# Tuning a minibinder against a bacterial DUF4252 protein

A loop phenylalanine was the landmark of this site on the target, a bacterial DUF4252 domain-containing protein. Near its aromatic ring ran a β-strand rich in isoleucine and valine, and a 64-residue minibinder was modelled across both features. All structures and binding effects described here were computed, not measured.

Target sequence: MKKLLNKFILLHLLCFVFQSCNDSSIEPEEQFVQIYFKYDFRNELNTFDNTYQKDLILDGVIIVPFWLTAEEQNKIIKKANDVNFFSMPDTFNYSSDDSIAIVIDPNPGEQVLRIKFNGKDKTTIWIFYISQNDPQLNALIELRKNIISITESKPEYKRLPPANGGNL

Starting binder: GKRPIRISIFYKRDKVTLAEAKAVAEATFQALKAMDPTITPTDSYNEELPGGKSVYVLDLEKDV

Predicted complex (target, then binder):
Amino acid sequence: MKKLLNKFILLHLLCFVFQSCNDSSIEPEEQFVQIYFKYDFRNELNTFDNTYQKDLILDGVIIVPFWLTAEEQNKIIKKANDVNFFSMPDTFNYSSDDSIAIVIDPNPGEQVLRIKFNGKDKTTIWIFYISQNDPQLNALIELRKNIISITESKPEYKRLPPANGGNL
Amino acid sequence: GKRPIRISIFYKRDKVTLAEAKAVAEATFQALKAMDPTITPTDSYNEELPGGKSVYVLDLEKDV
Repeated sequence: MKKLLNKFILLHLLCFVFQSCNDSSIEPEEQFVQIYFKYDFRNELNTFDNTYQKDLILDGVIIVPFWLTAEEQNKIIKKANDVNFFSMPDTFNYSSDDSIAIVIDPNPGEQVLRIKFNGKDKTTIWIFYISQNDPQLNALIELRKNIISITESKPEYKRLPPANGGNL
Repeated sequence: GKRPIRISIFYKRDKVTLAEAKAVAEATFQALKAMDPTITPTDSYNEELPGGKSVYVLDLEKDV
């Protein structure tokens, strides 16, 4: 009777642990790296609010629940540190003289990257540059590519509708 | 599908040549293409404006 009771208790402990693991798959994972990333025209990754916005062009935008795994967060923060993101300028701007003006339509607008990690909170903003050969901007573009690659390879991104433009 | 994009370079003709305006449009296009390789040119033209100004237009499109 005592030996049977000990096996029964151990089996209940295993079931309890198994149920706890299953519950974690329904809720957003902890975001210890928080990202606001506005890219292209109207795409937006926002892990402060756990959303992703996809630009569907003629169909407007779609906003869905969206978050990163711990592994994805670790990859992004590693890349951010490798490029010295937290030491970058707040803005990357080019000023032309008064004799020339550049207009883009639709305007892609300001590109924005904010990363918050371990007490650091950095935002950088950039605009298209016509003659910018800036190593820090090039490094920022590599970080951008890393975040886009991680984000757009996820099943929850791939399930989103294709954008609808130009063909209608 | 395709999304149209237009680059317009407004310039003072007494300060900036058409060749210089074209170079600025090309540099702007290359910056866009570095961010999205699907961007391709579709058309271009230059138009003289009142007040000694001109506009050079470079039309592009991107995949979506």

The binder's first strand paired with that target strand, with Arg6, Ser8, Phe10 and Lys12 forming backbone hydrogen bonds to target Asp105, Val103, Ala101 and Ser99, respectively. The binder's helix set Leu32 and Met35 against the landmark, target Phe128, while binder Arg3 formed a salt bridge with target Asp55. Each mutant was built from, and compared with, the best design so far, called the working design.

## 1. Mutant I7V

The I7V mutant was predicted to associate with the target about as readily as the starting design. On the binder's first strand, Ile7 only grazed target Val103, and the shorter valine brushed target Val103 and Ile104. With so little contact, removing a carbon apparently mattered little. The swap was not kept.

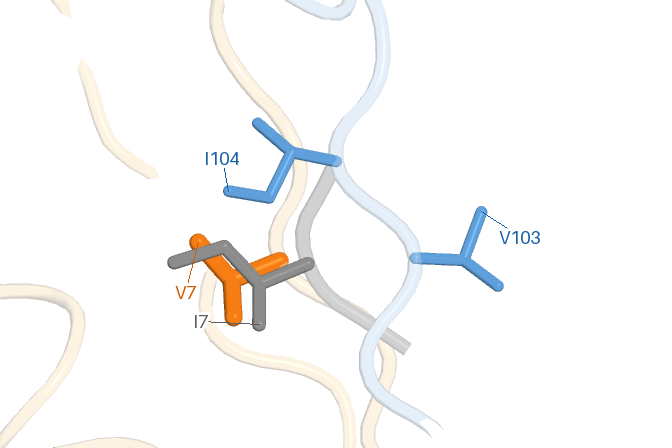
The I7V swap beside target Val103 and Ile104, with the old side chain in gray, the new one in orange and target residues in blue. In every panel, a dashed line is a polar contact in that particular model; the discussion ignores those that don't recur across predictions.

## 2. Mutant F10Y/M35L

With F10Y and M35L on the binder, predicted affinity roughly matched that of the working design. Tyr10 preserved the backbone bond to target Ala101 and the contact with target Val103. On the helix, Leu35 still met target Phe128 but gave up methionine's packing and backbone hydrogen bond with target Arg144. Another aliphatic side chain thus seemed tolerable there, though neither swap was retained.

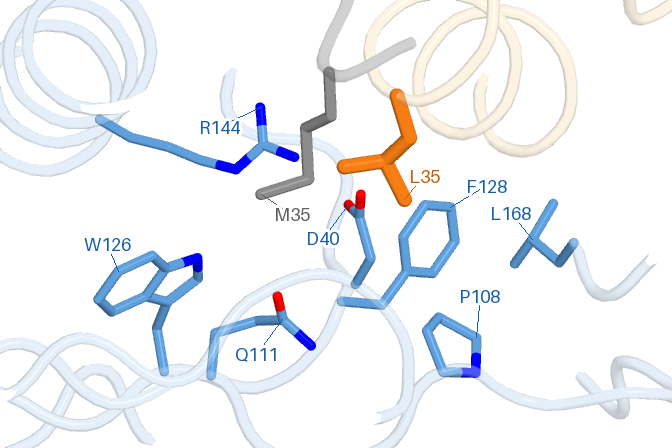
The M35L swap near target Trp126, Phe128 and Arg144.

## 3. Mutant I7L/L32F

Introducing I7L and L32F raised the binder's predicted affinity. Leu7 made only glancing contact with the target strand. Phe32 kept leucine's contact with target Phe128 and also reached target Ile104 and Pro108, while binder Thr28 moved from target Ile104 to Tyr129. The broad ring plausibly filled the nonpolar space between strand and loop better, although this mutant did not separate the swaps. Both entered the working design.

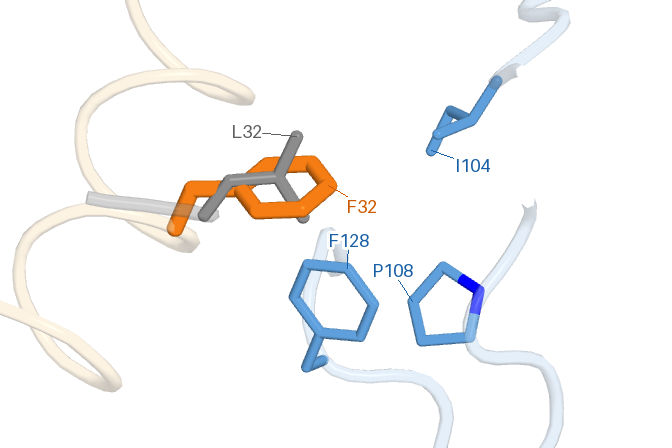
The L32F swap among target Ile104, Pro108 and Phe128.

## 4. Mutant R6H/A31I

Against the working design, R6H with A31I likely lost on predicted binding. His6 kept the backbone bond to target Asp105. On the helix, Ala31 had rested against target Tyr129, whereas Ile31 met target Phe128 and Ile130. Binder Ile5 also left target Phe41 for Ile104. A branched side chain may have fitted poorly against the target loop, but losing Arg6 could also have contributed. Both swaps were dropped.

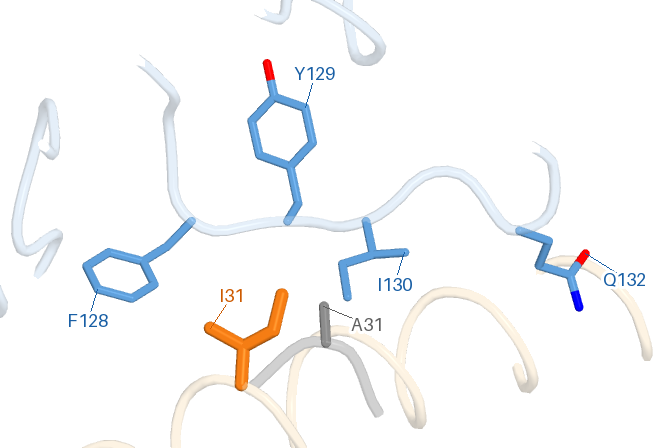
The A31I swap beside target Phe128, Tyr129 and Ile130.

## 5. Mutant P4A/F10Q

The P4A/F10Q mutant was expected to associate about as readily as the working design. Binder position 4, early in the first strand, only skimmed the target with either residue. Gln10 lost the ring's contact with target Val103 but held the backbone bond to target Ala101, and binder Tyr11 gained contact with target Ile100. Strand pairing evidently needed no aromatic residue at position 10. The working design stayed unchanged.

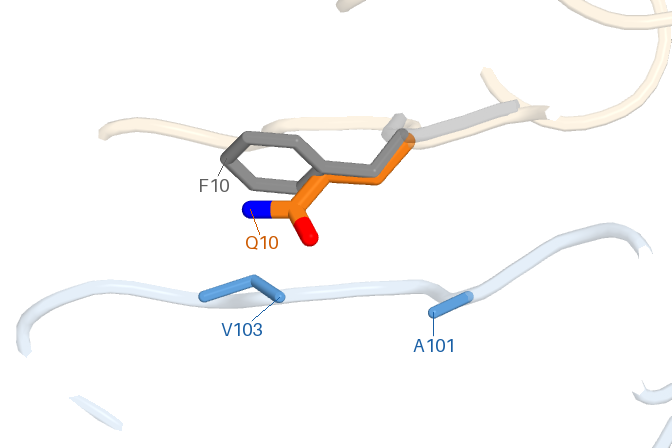
The F10Q swap opposite target Ala101 and Val103.

## 6. Mutant R3Y/A31R

With R3Y and A31R, computed affinity decreased, and the pair was discarded. Tyr3 still lay against target Phe41 and Ile57 and added Pro106, but could not replace the salt bridge to target Asp55. Arg31 hydrogen-bonded to target Asn138 and the backbone of target Ile130 and Gln132. Elsewhere, binder Ile5 lost target Phe41, and binder Val64 lost target Ile57. New polar bonds must repay the cost of displacing water, which may explain why these did not compensate.

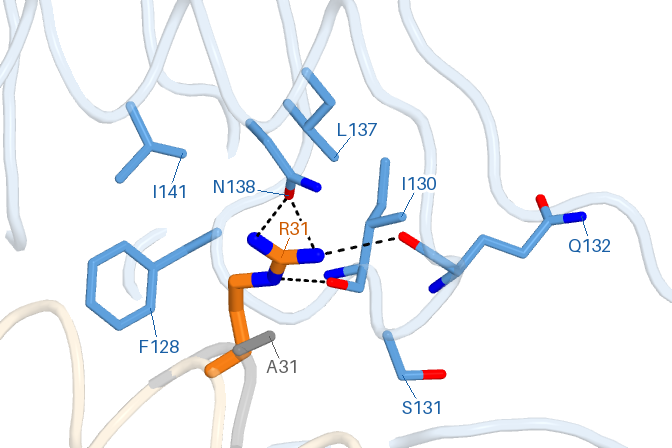
The A31R swap near target Ile130, Gln132 and Asn138.

## 7. Mutant L7I/A34D

Introducing L7I and A34D left predicted affinity about the same, and neither was kept. Ile7 lightly touched target Val103, while Asp34 on the helix preserved alanine's backbone hydrogen bond to target Lys145. Since restoring isoleucine carried no evident cost, Phe32 probably explained the gain in mutant 3, unless Asp34 masked a loss here.

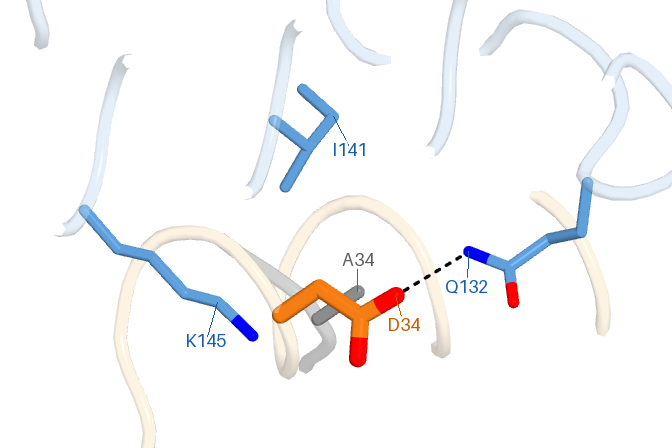
The A34D swap near target Gln132, Ile141 and Lys145.

## 8. Mutant G1E/K2D

Compared with the working design, G1E with K2D likely lost on modelled binding. At the binder's N-terminus, Glu1 gained a backbone bond to target Gly166, and Asp2, like lysine, only brushed that loop. However, neighboring Arg3 lost its salt bridge to target Asp55 and its contacts with target Phe41 and Ile57. The added acids may have drawn the arginine away from its partners. Both were rejected.

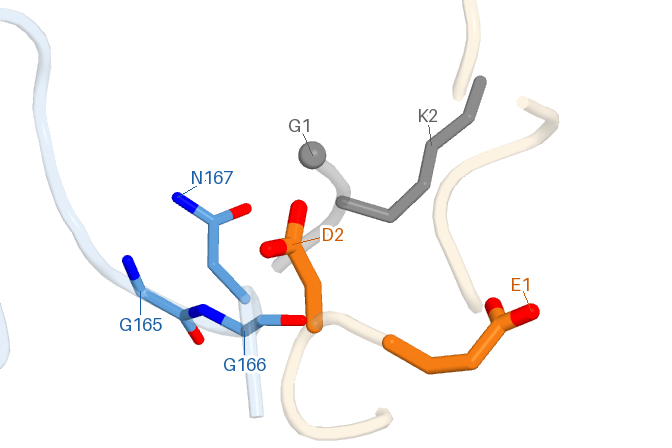
The G1E and K2D swaps beside target Gly165, Gly166 and Asn167.

## 9. Mutant F32L/M35K

The F32L/M35K mutant was predicted to associate less readily and was set aside. Leu32 retained target Ile104 but lost Pro108 and Phe128. Met35 had nestled among target Phe128, Ile141 and Arg144, whereas Lys35 found no stable partner, perhaps because its charge suited neither the nonpolar surface nor the arginine. The binder shifted, and its Arg3 traded target Phe41, Asp55 and Ile57 for the backbone of target Gly166.

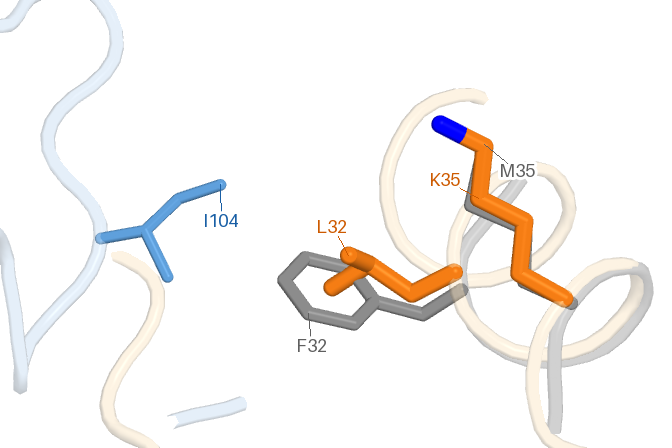
The F32L and M35K swaps with target Ile104, the old binder superimposed on the new pose.

## 10. Mutant V24I/M35E

With V24I and M35E on the helix, predicted affinity fell. Ile24 touched target Ile100 and Ile102, just as valine had. Glu35 kept methionine's packing partners and replaced the backbone bond to target Arg144 with a salt bridge, while binder Ile5 lost target Phe41. Placing a carboxylate against nonpolar residues may have cost more than the ion pair returned. Neither swap was carried forward.

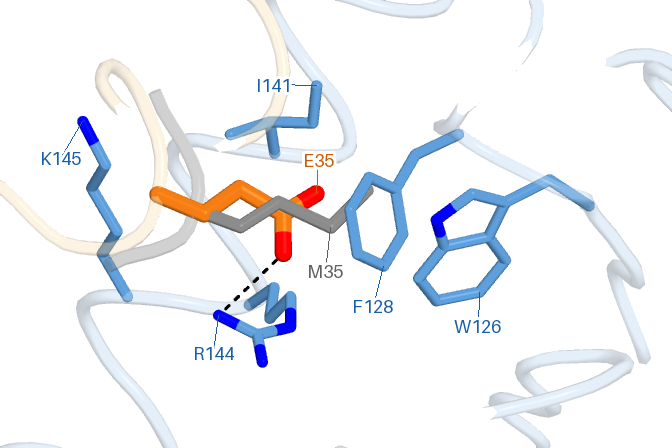
The M35E swap among target Phe128, Ile141 and Arg144.

## 11. Mutant F10L/A31H

Introducing F10L and A31H lowered computed affinity, so the working design stood. Leu10 kept its backbone bond but lost target Val103. His31 exchanged target Tyr129 for Ile130 and Leu137, hydrogen-bonding to the backbone of that isoleucine. Binder Thr28 also lost target Tyr129, and binder Ile5 lost target Phe41. Because mutant 5 had tolerated the same loss at position 10, suspicion fell on the enlarged residue 31.

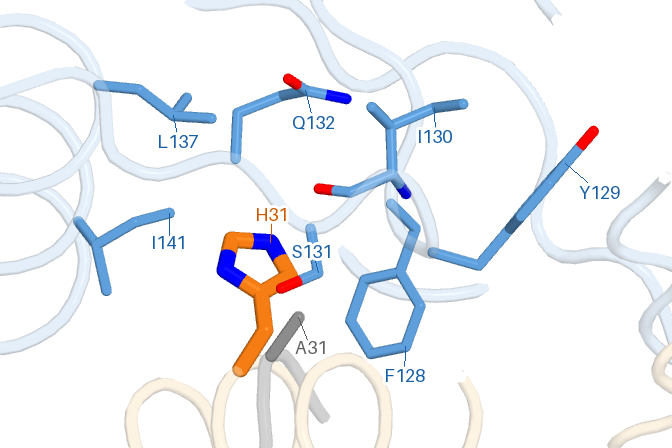
The A31H swap near target Tyr129, Ile130 and Leu137.

## 12. Mutant F32Y

Against the working design, F32Y likely lost on predicted binding and was not adopted. Tyrosine contacted the same target residues, Ile104, Pro108 and Phe128. However, binder Ile5 moved from target Phe41 to Ile104, and binder Ala34 lost its backbone bond to target Lys145. The only chemical difference was a hydroxyl, which suggested that this site accommodated a polar tip poorly.

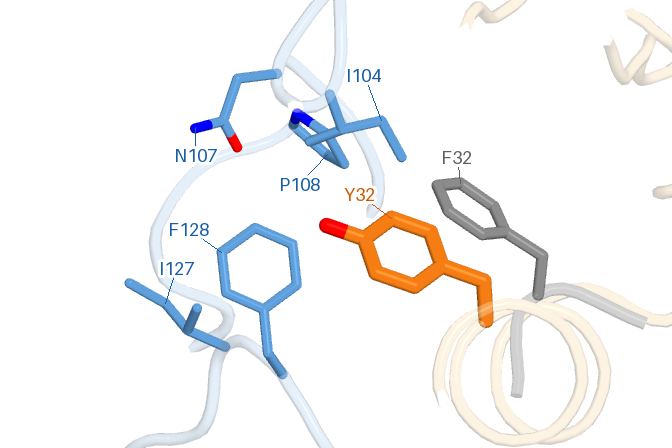
The F32Y swap among target Ile104, Pro108 and Phe128.

## 13. Mutant F32K

The F32K mutant was modelled as associating less readily than the working design. Lys32 merely grazed target Ile104 and lost Pro108 and Phe128. The binder changed position, and its Arg3 again left target Phe41, Asp55 and Ile57. A flexible, charged chain apparently could not seat the helix as the ring had, so Phe32 remained.

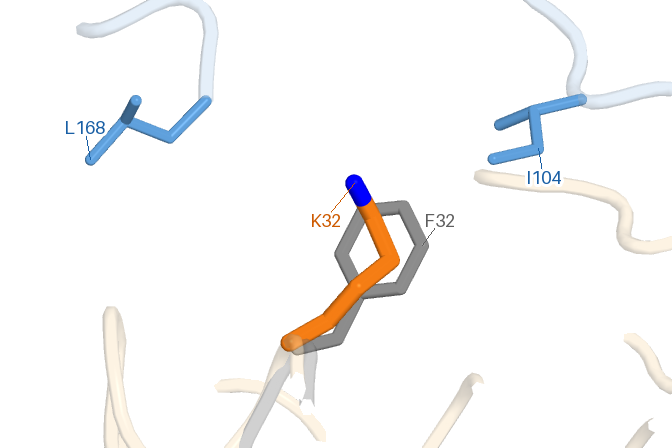
The F32K swap with target Ile104 and Leu168, the old binder superimposed on the new pose.

## 14. Mutant F10I/A31L

With F10I and A31L, expected affinity decreased, and both were dropped. Ile10 preserved strand pairing without the side-chain contact to target Val103. Leu31 kept target Tyr129 and reached Ile141, but binder Thr28, Ile5 and Arg3 lost their respective links to target Tyr129, Phe41 and Asp55. Once more, bulk at position 31 seemed to buy local contact at the expense of the wider fit.

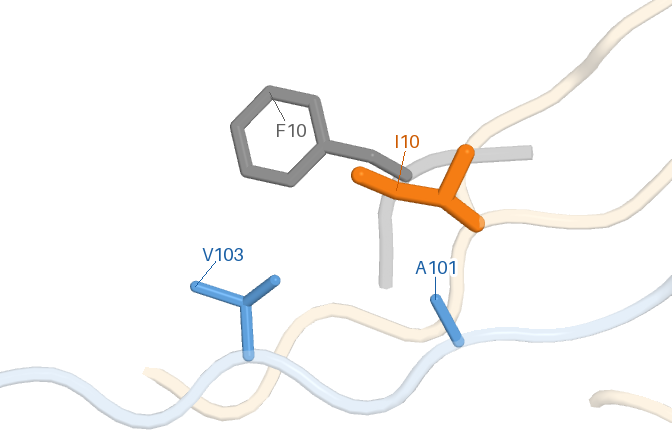
The F10I swap opposite target Ala101 and Val103.

## 15. Mutant S8L/M35Y

Introducing S8L and M35Y reduced predicted affinity. On the first strand, Leu8 added side-chain contact to its backbone bond with target Val103. Tyr35 retained methionine's interactions and added a hydrogen bond to target Trp126. Only the contact between binder Ile5 and target Phe41 disappeared, so the contacts did not readily explain the result. Neither swap was kept.

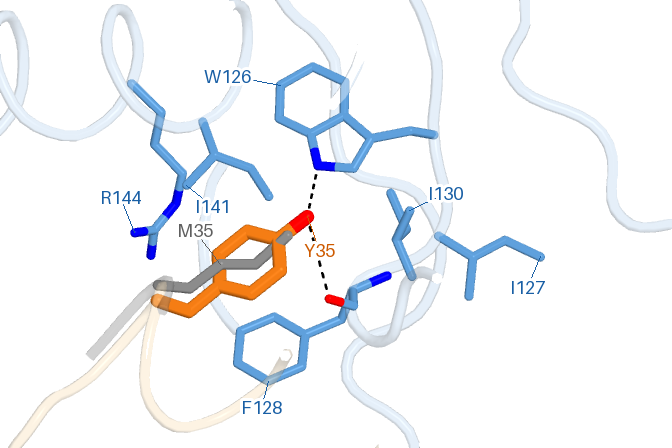
The M35Y swap near target Trp126, Phe128, Ile141 and Arg144.

## 16. Mutant P4R/V16K

Against the working design, P4R with V16K likely won on predicted binding. Arg4, like proline, only skimmed target Asp105 and Pro106. In a binder loop, Val16 had touched target Ser99; Lys16 kept that contact, reached target Ile100 and formed a salt bridge with target Asp97. Binder Met35 gained target Gln111, while binder Lys12 stopped resting against target Ser99.

Lysine suited this spot by offering a hydrocarbon stem to the isoleucine and a charged tip to the aspartate. It was the likelier contributor, though it was not tested alone. Both swaps joined the working design.

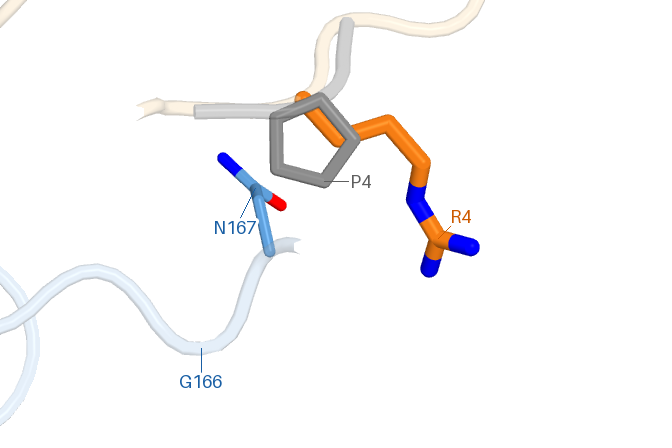
The P4R swap near target Gly166 and Asn167.

## 17. Mutant L7M

The L7M mutant was predicted to associate more readily and became the working design. Leu7 by now lay against target Ile104, as did Met7, so the differences arose elsewhere. Binder Ala31 gained target Tyr129 and Ser131, and binder Phe32 exchanged target Pro108 for Tyr129. Binder Ala34 and Met35 lost their respective links to target Lys145 and Gln111. Unbranched, flexible methionine may have let the helix settle better against the target loop.

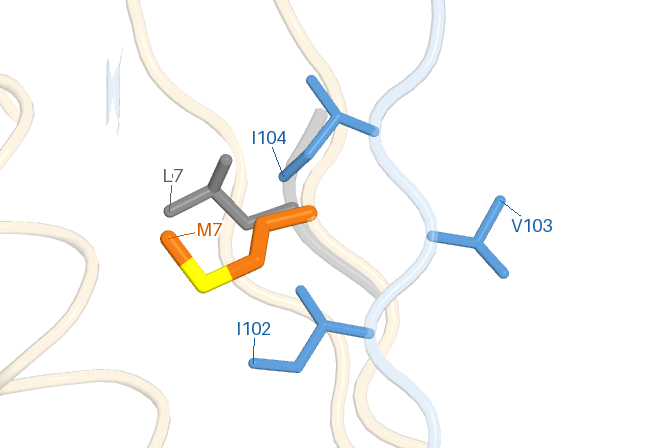
The L7M swap beside target Ile102, Val103 and Ile104.

## 18. Mutant Y11H/M35D

With Y11H and M35D, predicted affinity fell far below that of the working design. His11, like tyrosine, only brushed target Ser99 and Ile100. Asp35 formed a salt bridge with target Arg144, but abandoned target Phe128 and Ile141 and brought its negative charge near target Asp40. Binder Met7 lost target Ile104, and binder Lys16 lost target Asp97 and Ile100. Lost packing and repulsion at position 35 plausibly drove the large drop, and the pair was rejected.

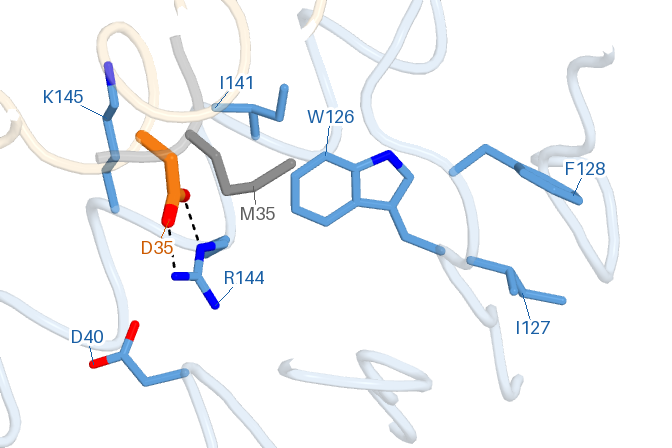
The M35D swap near target Asp40, Phe128, Ile141 and Arg144.

## What the target wanted from a binder

The best design was mutant 17, which differed from the start by P4R, I7M, V16K and L32F. It was predicted to bind far better than the starting design, with a confidently modelled interface.

Final binder: GKRRIRMSIFYKRDKKTLAEAKAVAEATFQAFKAMDPTITPTDSYNEELPGGKSVYVLDLEKDV

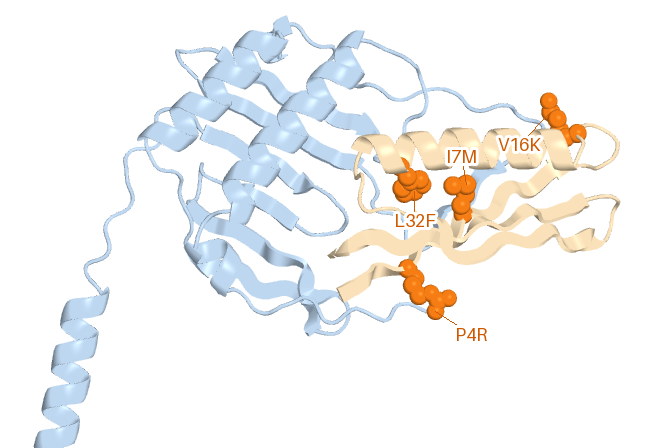
The final complex, with the target in pale blue, the binder in pale orange and side chains that differ from the start as orange spheres.

The predictions favored a binder strand paired through the backbone of positions 6, 8 and 10 with target Asp105, Val103 and Ala101. Nonpolar side chains covered the target's isoleucines: binder Met7 met Ile104, and binder Ile9 and Val24 met Ile102. On the helix, they favored phenylalanine at 32 and an uncharged aliphatic residue at 35, methionine or perhaps leucine, both against target Phe128. Alanine appeared best at 31, although every larger replacement came with a second swap.

Positive charges were favored toward the ends of the interface, with binder Arg3 facing target Asp55 and binder Lys16 facing target Asp97. The predictions argued against tyrosine or lysine at 32 and, less directly, against bulk at 31, charge at 35 and acids at the N-terminus. They also favored preserving the whole fit: new hydrogen bonds and salt bridges brought no net gain when binder Arg3 or Ile5 slipped from the patch around target Phe41.